# Mutating a nanobody against a Hippea TorD/DmsD chaperone

The target, a TorD/DmsD family molecular chaperone from Hippea: MDRPNTSPSFLAGRRAFSLDVKGLSVALGLCADLLFYPDEDIRQDLKNLFGLVNISTEEVEGLLEGLSLEDLQAHYIALFDVNRESIQCVPYESWWQKGRLMGDVAIELKDFYRSCGFDFNEDEFKMPADHVSLQIAFICRLLDEGMVDEACFMINKHTDWIGRLYSCVEQRSKIYGKLLRITLDLINDIKEGELCRRES

The starting nanobody, numbered sequentially rather than by an antibody scheme: QVQLQESGGGLVQPGGSLRLSCAASGTSFGLPNMGWYRQAPGKERELVASIIAADYGFYAESVEGRFTISRDNVKNTLYLQMNSLKPEDTAMYYCRDRLRGSWGQGTQVTVSS

Co-folded model of the target and the binder:
Amino acid sequence: MDRPNTSPSFLAGRRAFSLDVKGLSVALGLCADLLFYPDEDIRQDLKNLFGLVNISTEEVEGLLEGLSLEDLQAHYIALFDVNRESIQCVPYESWWQKGRLMGDVAIELKDFYRSCGFDFNEDEFKMPADHVSLQIAFICRLLDEGMVDEACFMINKHTDWIGRLYSCVEQRSKIYGKLLRITLDLINDIKEGELCRRES
Amino acid sequence: QVQLQESGGGLVQPGGSLRLSCAASGTSFGLPNMGWYRQAPGKERELVASIIAADYGFYAESVEGRFTISRDNVKNTLYLQMNSLKPEDTAMYYCRDRLRGSWGQGTQVTVSS
Repeated sequence: MDRPNTSPSFLAGRRAFSLDVKGLSVALGLCADLLFYPDEDIRQDLKNLFGLVNISTEEVEGLLEGLSLEDLQAHYIALFDVNRESIQCVPYESWWQKGRLMGDVAIELKDFYRSCGFDFNEDEFKMPADHVSLQIAFICRLLDEGMVDEACFMINKHTDWIGRLYSCVEQRSKIYGKLLRITLDLINDIKEGELCRRES
Repeated sequence: QVQLQESGGGLVQPGGSLRLSCAASGTSFGLPNMGWYRQAPGKERELVASIIAADYGFYAESVEGRFTISRDNVKNTLYLQMNSLKPEDTAMYYCRDRLRGSWGQGTQVTVSS
């Protein structure tokens, strides 16, 4: 006889990781860095993330075996760079909301960041505020500053599109699919935890 | 544009201490991902420490327990406290804003008697 459904597998499935607010913030910060263009070796950053979220760091070597930095950079560009004719998975919320880049979503996010006391200078990043890496980095920063209501608003309003990005990426990239899976699980842990648990 | 300026390097005896500073200037508030790197003559540049949250750092094995990375978000300044310095710590030290990809000019640390 299988275990009765009184087993808490349902409750265990609500949270992917057992991290407090600081751990969630640090894990999101690592994800933000890893979802950005890799201009240096990312092996140690992957090991740090996997160790923090209790995924075997031996998986890192399997994900990276045989890839040079140049190979990873070319893979990133082919997958995410909107300036390429063969872009596969667009890493900007405005695309998934309106079918175009640099839309009202990017302006809304810049205004929101400013209302929180922060300003992104898009010239320094060479990309708009709705890039997945910048959104995650900002959520990480809000959590680190104890601005929980603002982090929850960001998660509830501006992260649903990341699931669609994940569905595109998982078909094309093991490493970036894995990173987006972890990112979505972290977002869900925050969203369903006591920090943000409320009707939206 | 974010500008990074390292300071605090110098000549120190083995067992000594130094505190490096990296002042960031520009209109953008610092994001969570910064790091310290070093490059000895004839060697490749290596990550020494990275910081994700204001007080949460990751360290290379060679400096674990001796170096401490920290950040002051009000002053927009990154720090590296280096204790129990060894001759093999001799290198040019650089700070980096990892999301922007910006590098500083570097500050020399020399550990010698």

All structures and binding effects here were computed, and none was checked by experiment.

## 1. D55K/F58V

In the binder's CDR2, D55 formed a salt bridge with target K22, and F58 rested on target V26 and N48. Mutating both was predicted to impair binding severely. No reliable pose emerged, so charge repulsion at K22 and the loss of the aromatic ring were only possible explanations.

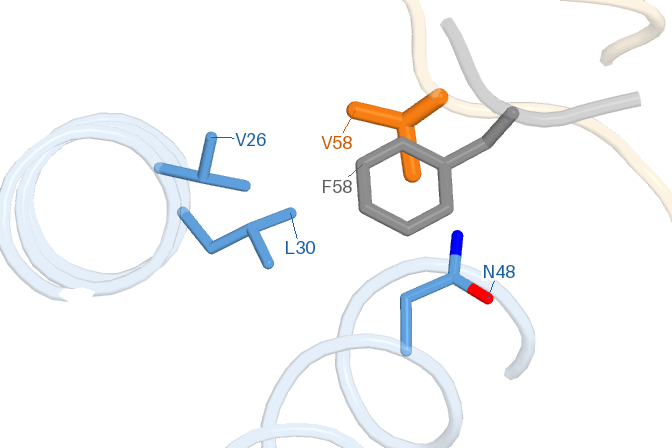
Binder F58V near target V26, L30 and N48, with the old side chain gray, the new one orange and target residues blue. The close-ups each come from a single predicted structure, whose polar contacts are dashed; the discussion ignores those that don't recur across predictions.

## 2. N33R

Binder N33, in CDR1, hydrogen-bonded to the backbone of target G29 and lay against target D33. Arginine here was predicted to improve binding, and this variant became the template. R33 formed salt bridges with target D33 and D45, probably benefiting from a long, positive side chain on an acidic surface.

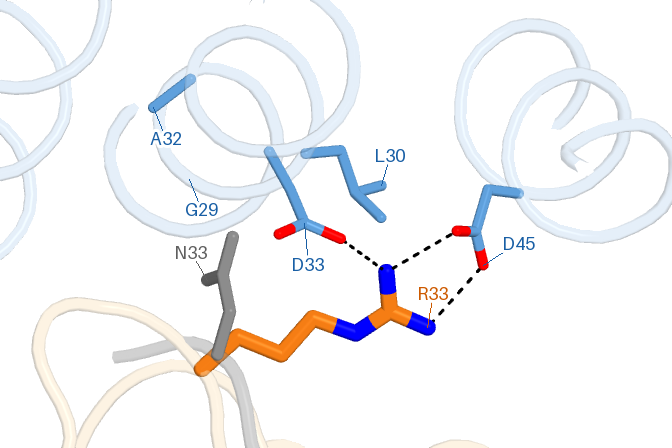
Binder N33R beside target G29, D33 and D45.

## 3. R33P/R100F

Besides replacing the new arginine, this variant changed R100 in CDR3, which paired with target E124 and leaned on target F125. The combination was predicted to impair binding. Binder F100 found aromatic partners in target F120 and F125, but both positions lost their salt bridges, which likely outweighed the added packing.

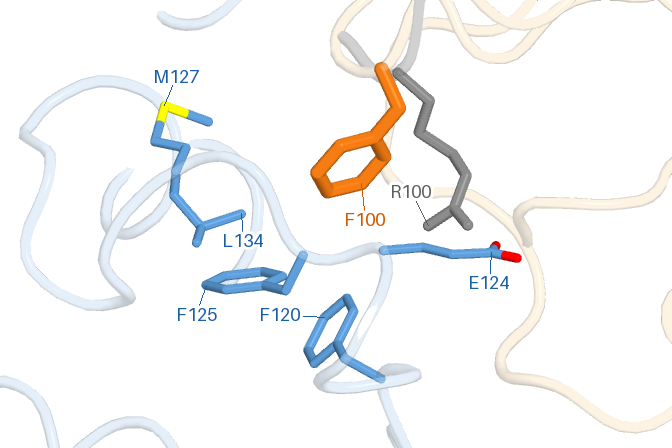
Binder R100F near target F120, E124 and F125.

## 4. I52Q/R98K

Binder I52, in CDR2, sat on target V26, G29 and L30. R98, in CDR3, paired with target D33 and D39 and hydrogen-bonded to the target backbone. Predicted binding was essentially unchanged, so the template stayed. Q52 traded the V26 contact for a hydrogen bond to D33, while K98 turned to target E40 and D45. Gains and losses may have canceled.

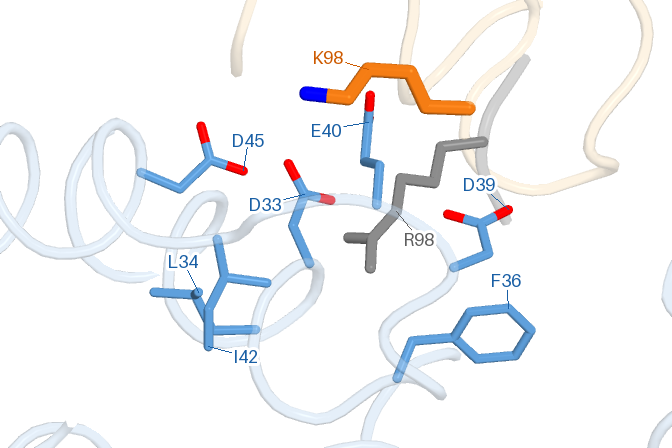
Binder R98K among target D33, D39, E40 and D45.

## 5. A53V/R98K

The same R98K was combined with a mutation of CDR2's A53, which touched only target D144. This pair was predicted to improve binding and became the template. V53 reached target K22, S25 and V26 as well, and K98 kept the salt bridge to target D33. Fuller packing by valine was a plausible cause, though neither mutation was tested alone.

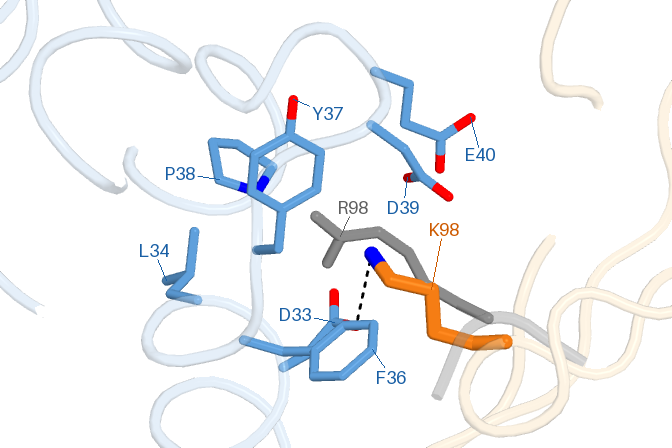
Binder R98K near target D33, F36 and D39.

## 6. Y56S

Binder Y56, in CDR2, lay against target V26. Serine was predicted to impair binding sharply. It still touched V26, but the salt bridges from binder R33 to target D45 and from binder K98 to target D33 disappeared. The large ring may have helped seat the whole nanobody.

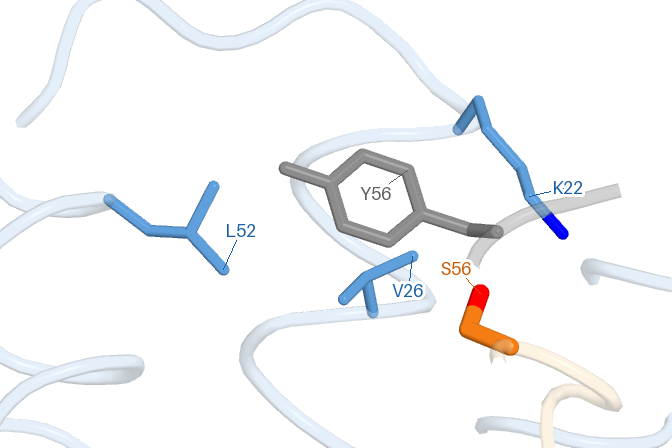
Binder Y56S near target K22, V26 and L52.

## 7. Y56G/K98R

This variant removed the side chain resting on target V26 and restored arginine at binder position 98, where lysine paired with target D33. The pair was predicted to impair binding greatly. G56 made no lasting contact, although R98 bridged to target D33 and D45. Given the serine result, losing tyrosine was the likelier cause.

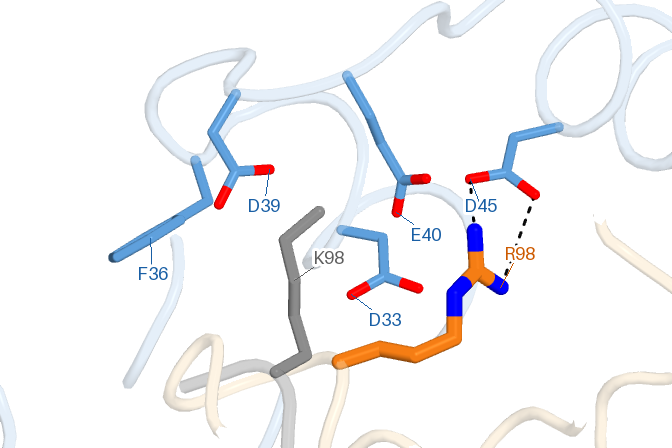
Binder K98R near target D33, D39 and D45.

## 8. I52E

In the template, binder I52 covered target G29 and L30. Glutamate on its own was predicted to impair binding heavily. E52 lay against target V26 and L30, while binder V53 slipped off target S25 and V26. A carboxylate probably paid a steep price for shedding water on this nonpolar patch, where neutral glutamine had been tolerated alongside R98K.

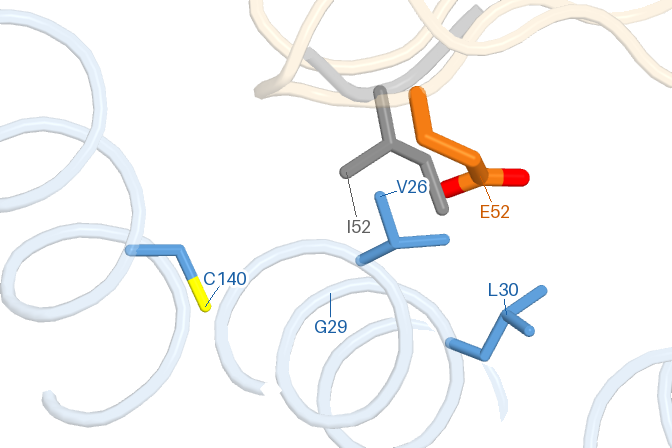
Binder I52E against target V26, G29 and L30.

## 9. R33H/F58L

Binder R33 paired with target D33 and D45, and binder F58 contacted target L30 and N48. Together, the mutations were predicted to impair binding. H33 kept a hydrogen bond to D33 but formed no salt bridge, and the smaller L58 lost L30. Either loss could have been responsible.

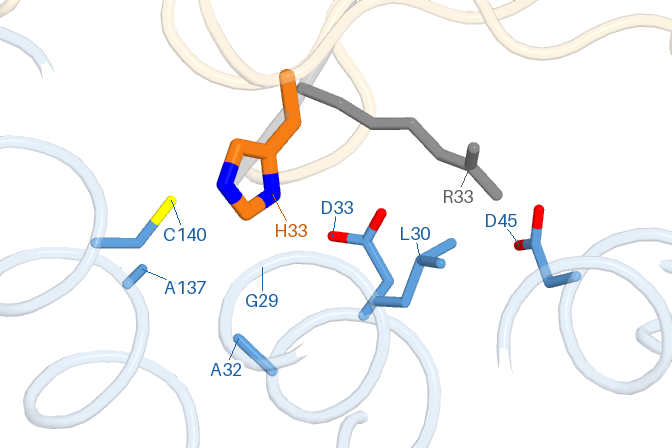
Binder R33H near target G29, D33 and D45.

## 10. V53R/R96G

Binder V53 nestled among target K22, S25, V26 and D144, while R96, in CDR3, paired with target D39. This variant was predicted to impair binding by a wide margin. R53 gained a salt bridge to D144, but G96 had no stable contact, and framework Y37 lost its hold on target E40. Releasing that acidic loop may have cost more than the new bridge supplied.

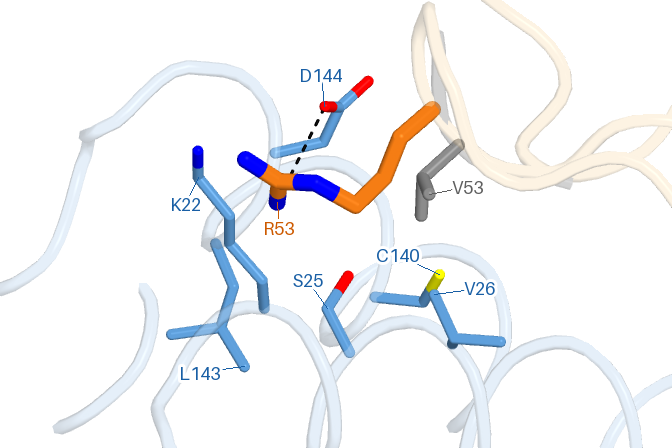
Binder V53R near target K22, V26 and D144.

## 11. P32Y/Y56F

Binder P32, in CDR1, touched target A137, and binder Y56 touched target V26. Changing both was predicted to impair binding. Y32 added a contact with target C140 and F56 stayed on V26, so the contacts offered no clear explanation.

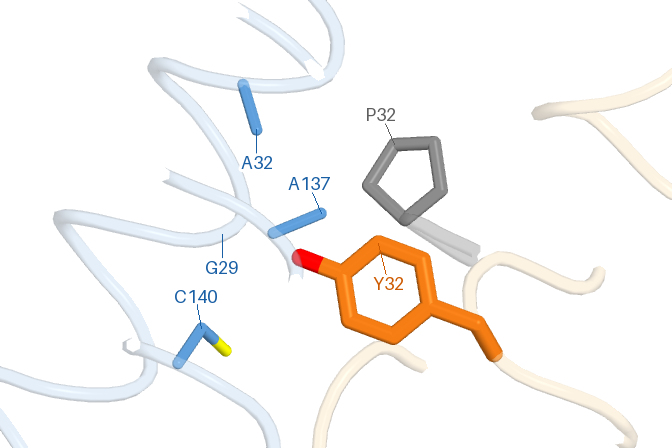
Binder P32Y near target A137 and C140, with the old binder overlaid on the new pose.

## 12. R33Y

Here the only mutation was at binder R33, the partner of target D33 and D45. Tyrosine was predicted to impair binding. It lay on D33 and hydrogen-bonded to D45, suggesting that a bulky neutral residue could reach both acids without making up for the lost charge pairing.

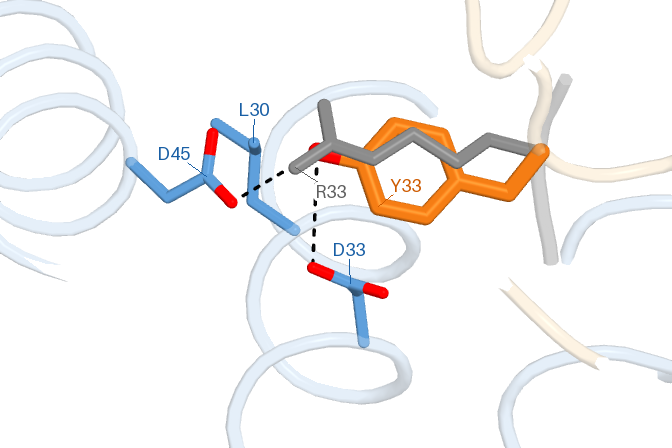
Binder R33Y beside target L30, D33 and D45.

## 13. T27R/R33N

Binder T27, in CDR1, only grazed target D119 and N121, whereas binder R33 held two target aspartates. Mutating both left predicted binding about the same. R27 merely brushed D119, and N33 hydrogen-bonded to target D33 and the backbone of target G29. Arginine at 33 was thus dispensable in this setting, perhaps offset by those bonds or by the positive charge added at 27.

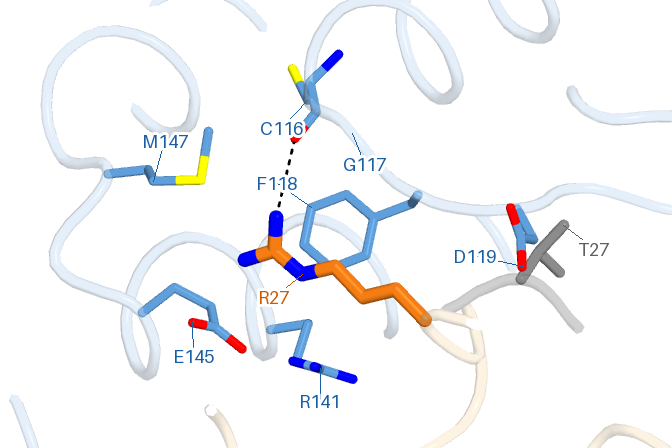
Binder T27R near target F118, D119 and E145, with the old binder overlaid on the new pose.

## 14. L31M/R96K

Binder L31, in CDR1, made glancing contact with target R141, and binder R96 paired with target D39. The two conservative mutations were predicted to impair binding. M31 reached target F125, and K96 paired with target D39 and E40. However, binder K98 lost its salt bridge to target D33, which may have tipped the balance.

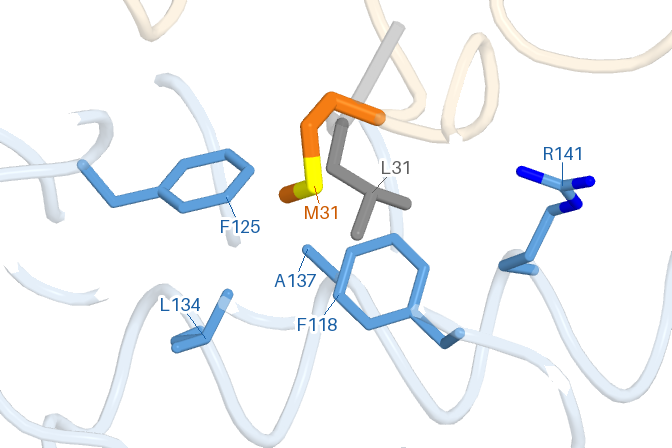
Binder L31M near target F118, F125 and R141.

## 15. S28P/D55E

Both binder residues were peripheral in the template, with CDR1's S28 skimming target G117, F118 and D119, and CDR2's D55 skimming target K22. The variant was predicted to impair binding. Neither replacement gained a firm contact, and framework Y37 stopped packing against target E40. Proline may have constrained CDR1, but the contacts left the cause unclear.

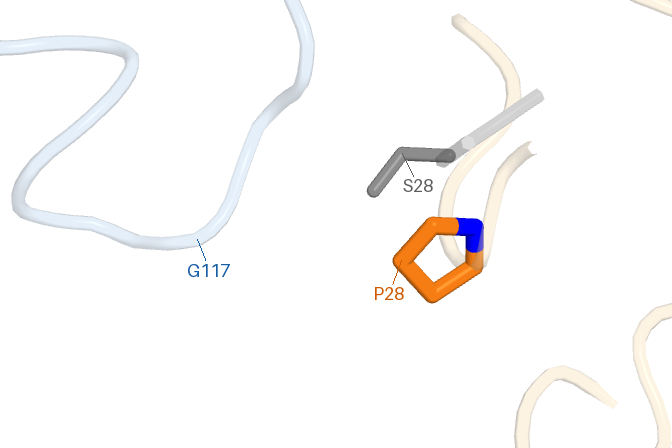
Binder S28P near target G117, with the old binder overlaid on the new pose.

## 16. Y56V/R96T

These mutations replaced the binder's ring on target V26 and its partner for target D39. They were predicted to impair binding severely. V56 still touched V26, but T96 held no steady contact, and binder V53 moved toward target C140 and R141. Both the smaller residue at 56 and the missing charge at 96 could have contributed, in line with earlier variants.

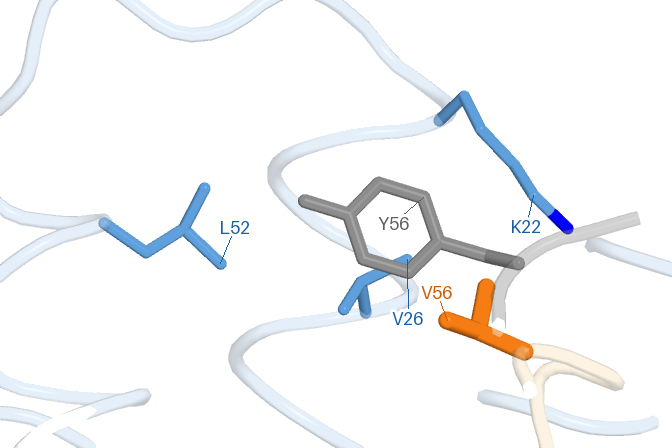
Binder Y56V near target K22, V26 and L52.

## 17. P32L/R33S

In CDR1, binder P32 rested on target A137 and binder R33 bridged target D33 and D45. Replacing both was predicted to improve binding, and the variant became the template.

The pose shifted. Binder L32 settled against target A32 and F36, while binder S33 hydrogen-bonded to target D33 through both backbone and side chain. Earlier in the loop, binder T27 bonded to target E124, S28 met target F125, and L31 met target F120. Removing proline and shortening its neighbor may have let CDR1 lie closer, though the two effects could not be separated.

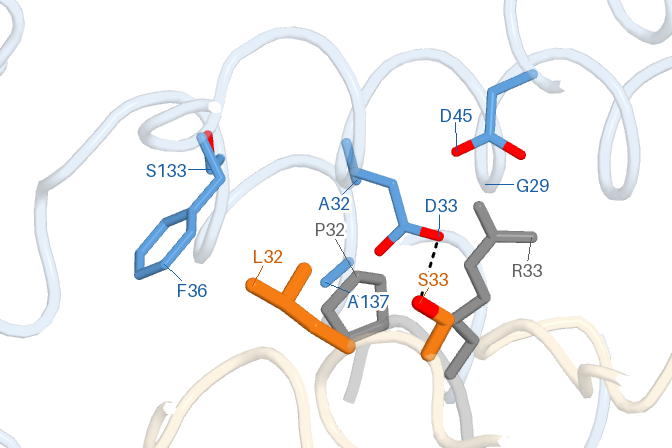
Binder P32L/R33S near target A32, D33, F36 and A137.

## What the predictions favor

The best design carried P32L/N33S/A53V/R98K. It had a confidently modeled interface and was predicted to bind far better than the starting nanobody.

Its sequence: QVQLQESGGGLVQPGGSLRLSCAASGTSFGLLSMGWYRQAPGKERELVASIIVADYGFYAESVEGRFTISRDNVKNTLYLQMNSLKPEDTAMYYCRDKLRGSWGQGTQVTVSS

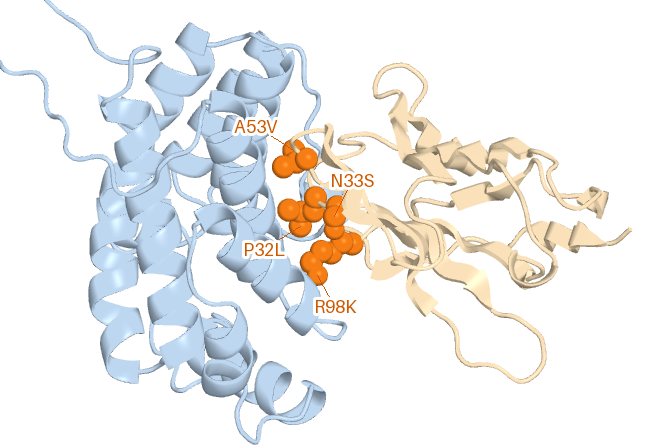
The final complex, with the target pale blue, the binder pale orange and the side chains changed from the start as orange spheres.

On the target's nonpolar patch around V26 and L30, the predictions favor hydrophobic and aromatic CDR2 residues, namely I52, Y56 and F58. The clearest things to avoid are a negative charge at binder position 52 and a small residue at 56. Valine suited 53, ending up against target A137, C140 and R141.

Opposite the target's acids, they favor positive CDR3 residues, with R96 and K98 at target D39 and R100 at target E124. Every variant that removed the charge at 96 or 100 was predicted to impair binding, although each carried a second mutation. Framework Y37 also held target E40.

In CDR1, they favor leucine at 32 together with a small hydrogen-bonding residue at 33 to meet target D33. With proline at 32, arginine suited 33 and tyrosine was less favorable. In the best design, binder S28, L31, L32 and CDR3's L99 together covered target F36, F120 and F125. That design gave up two salt bridges at position 33, so the fit of the whole loop appeared to matter more than any single charge pair.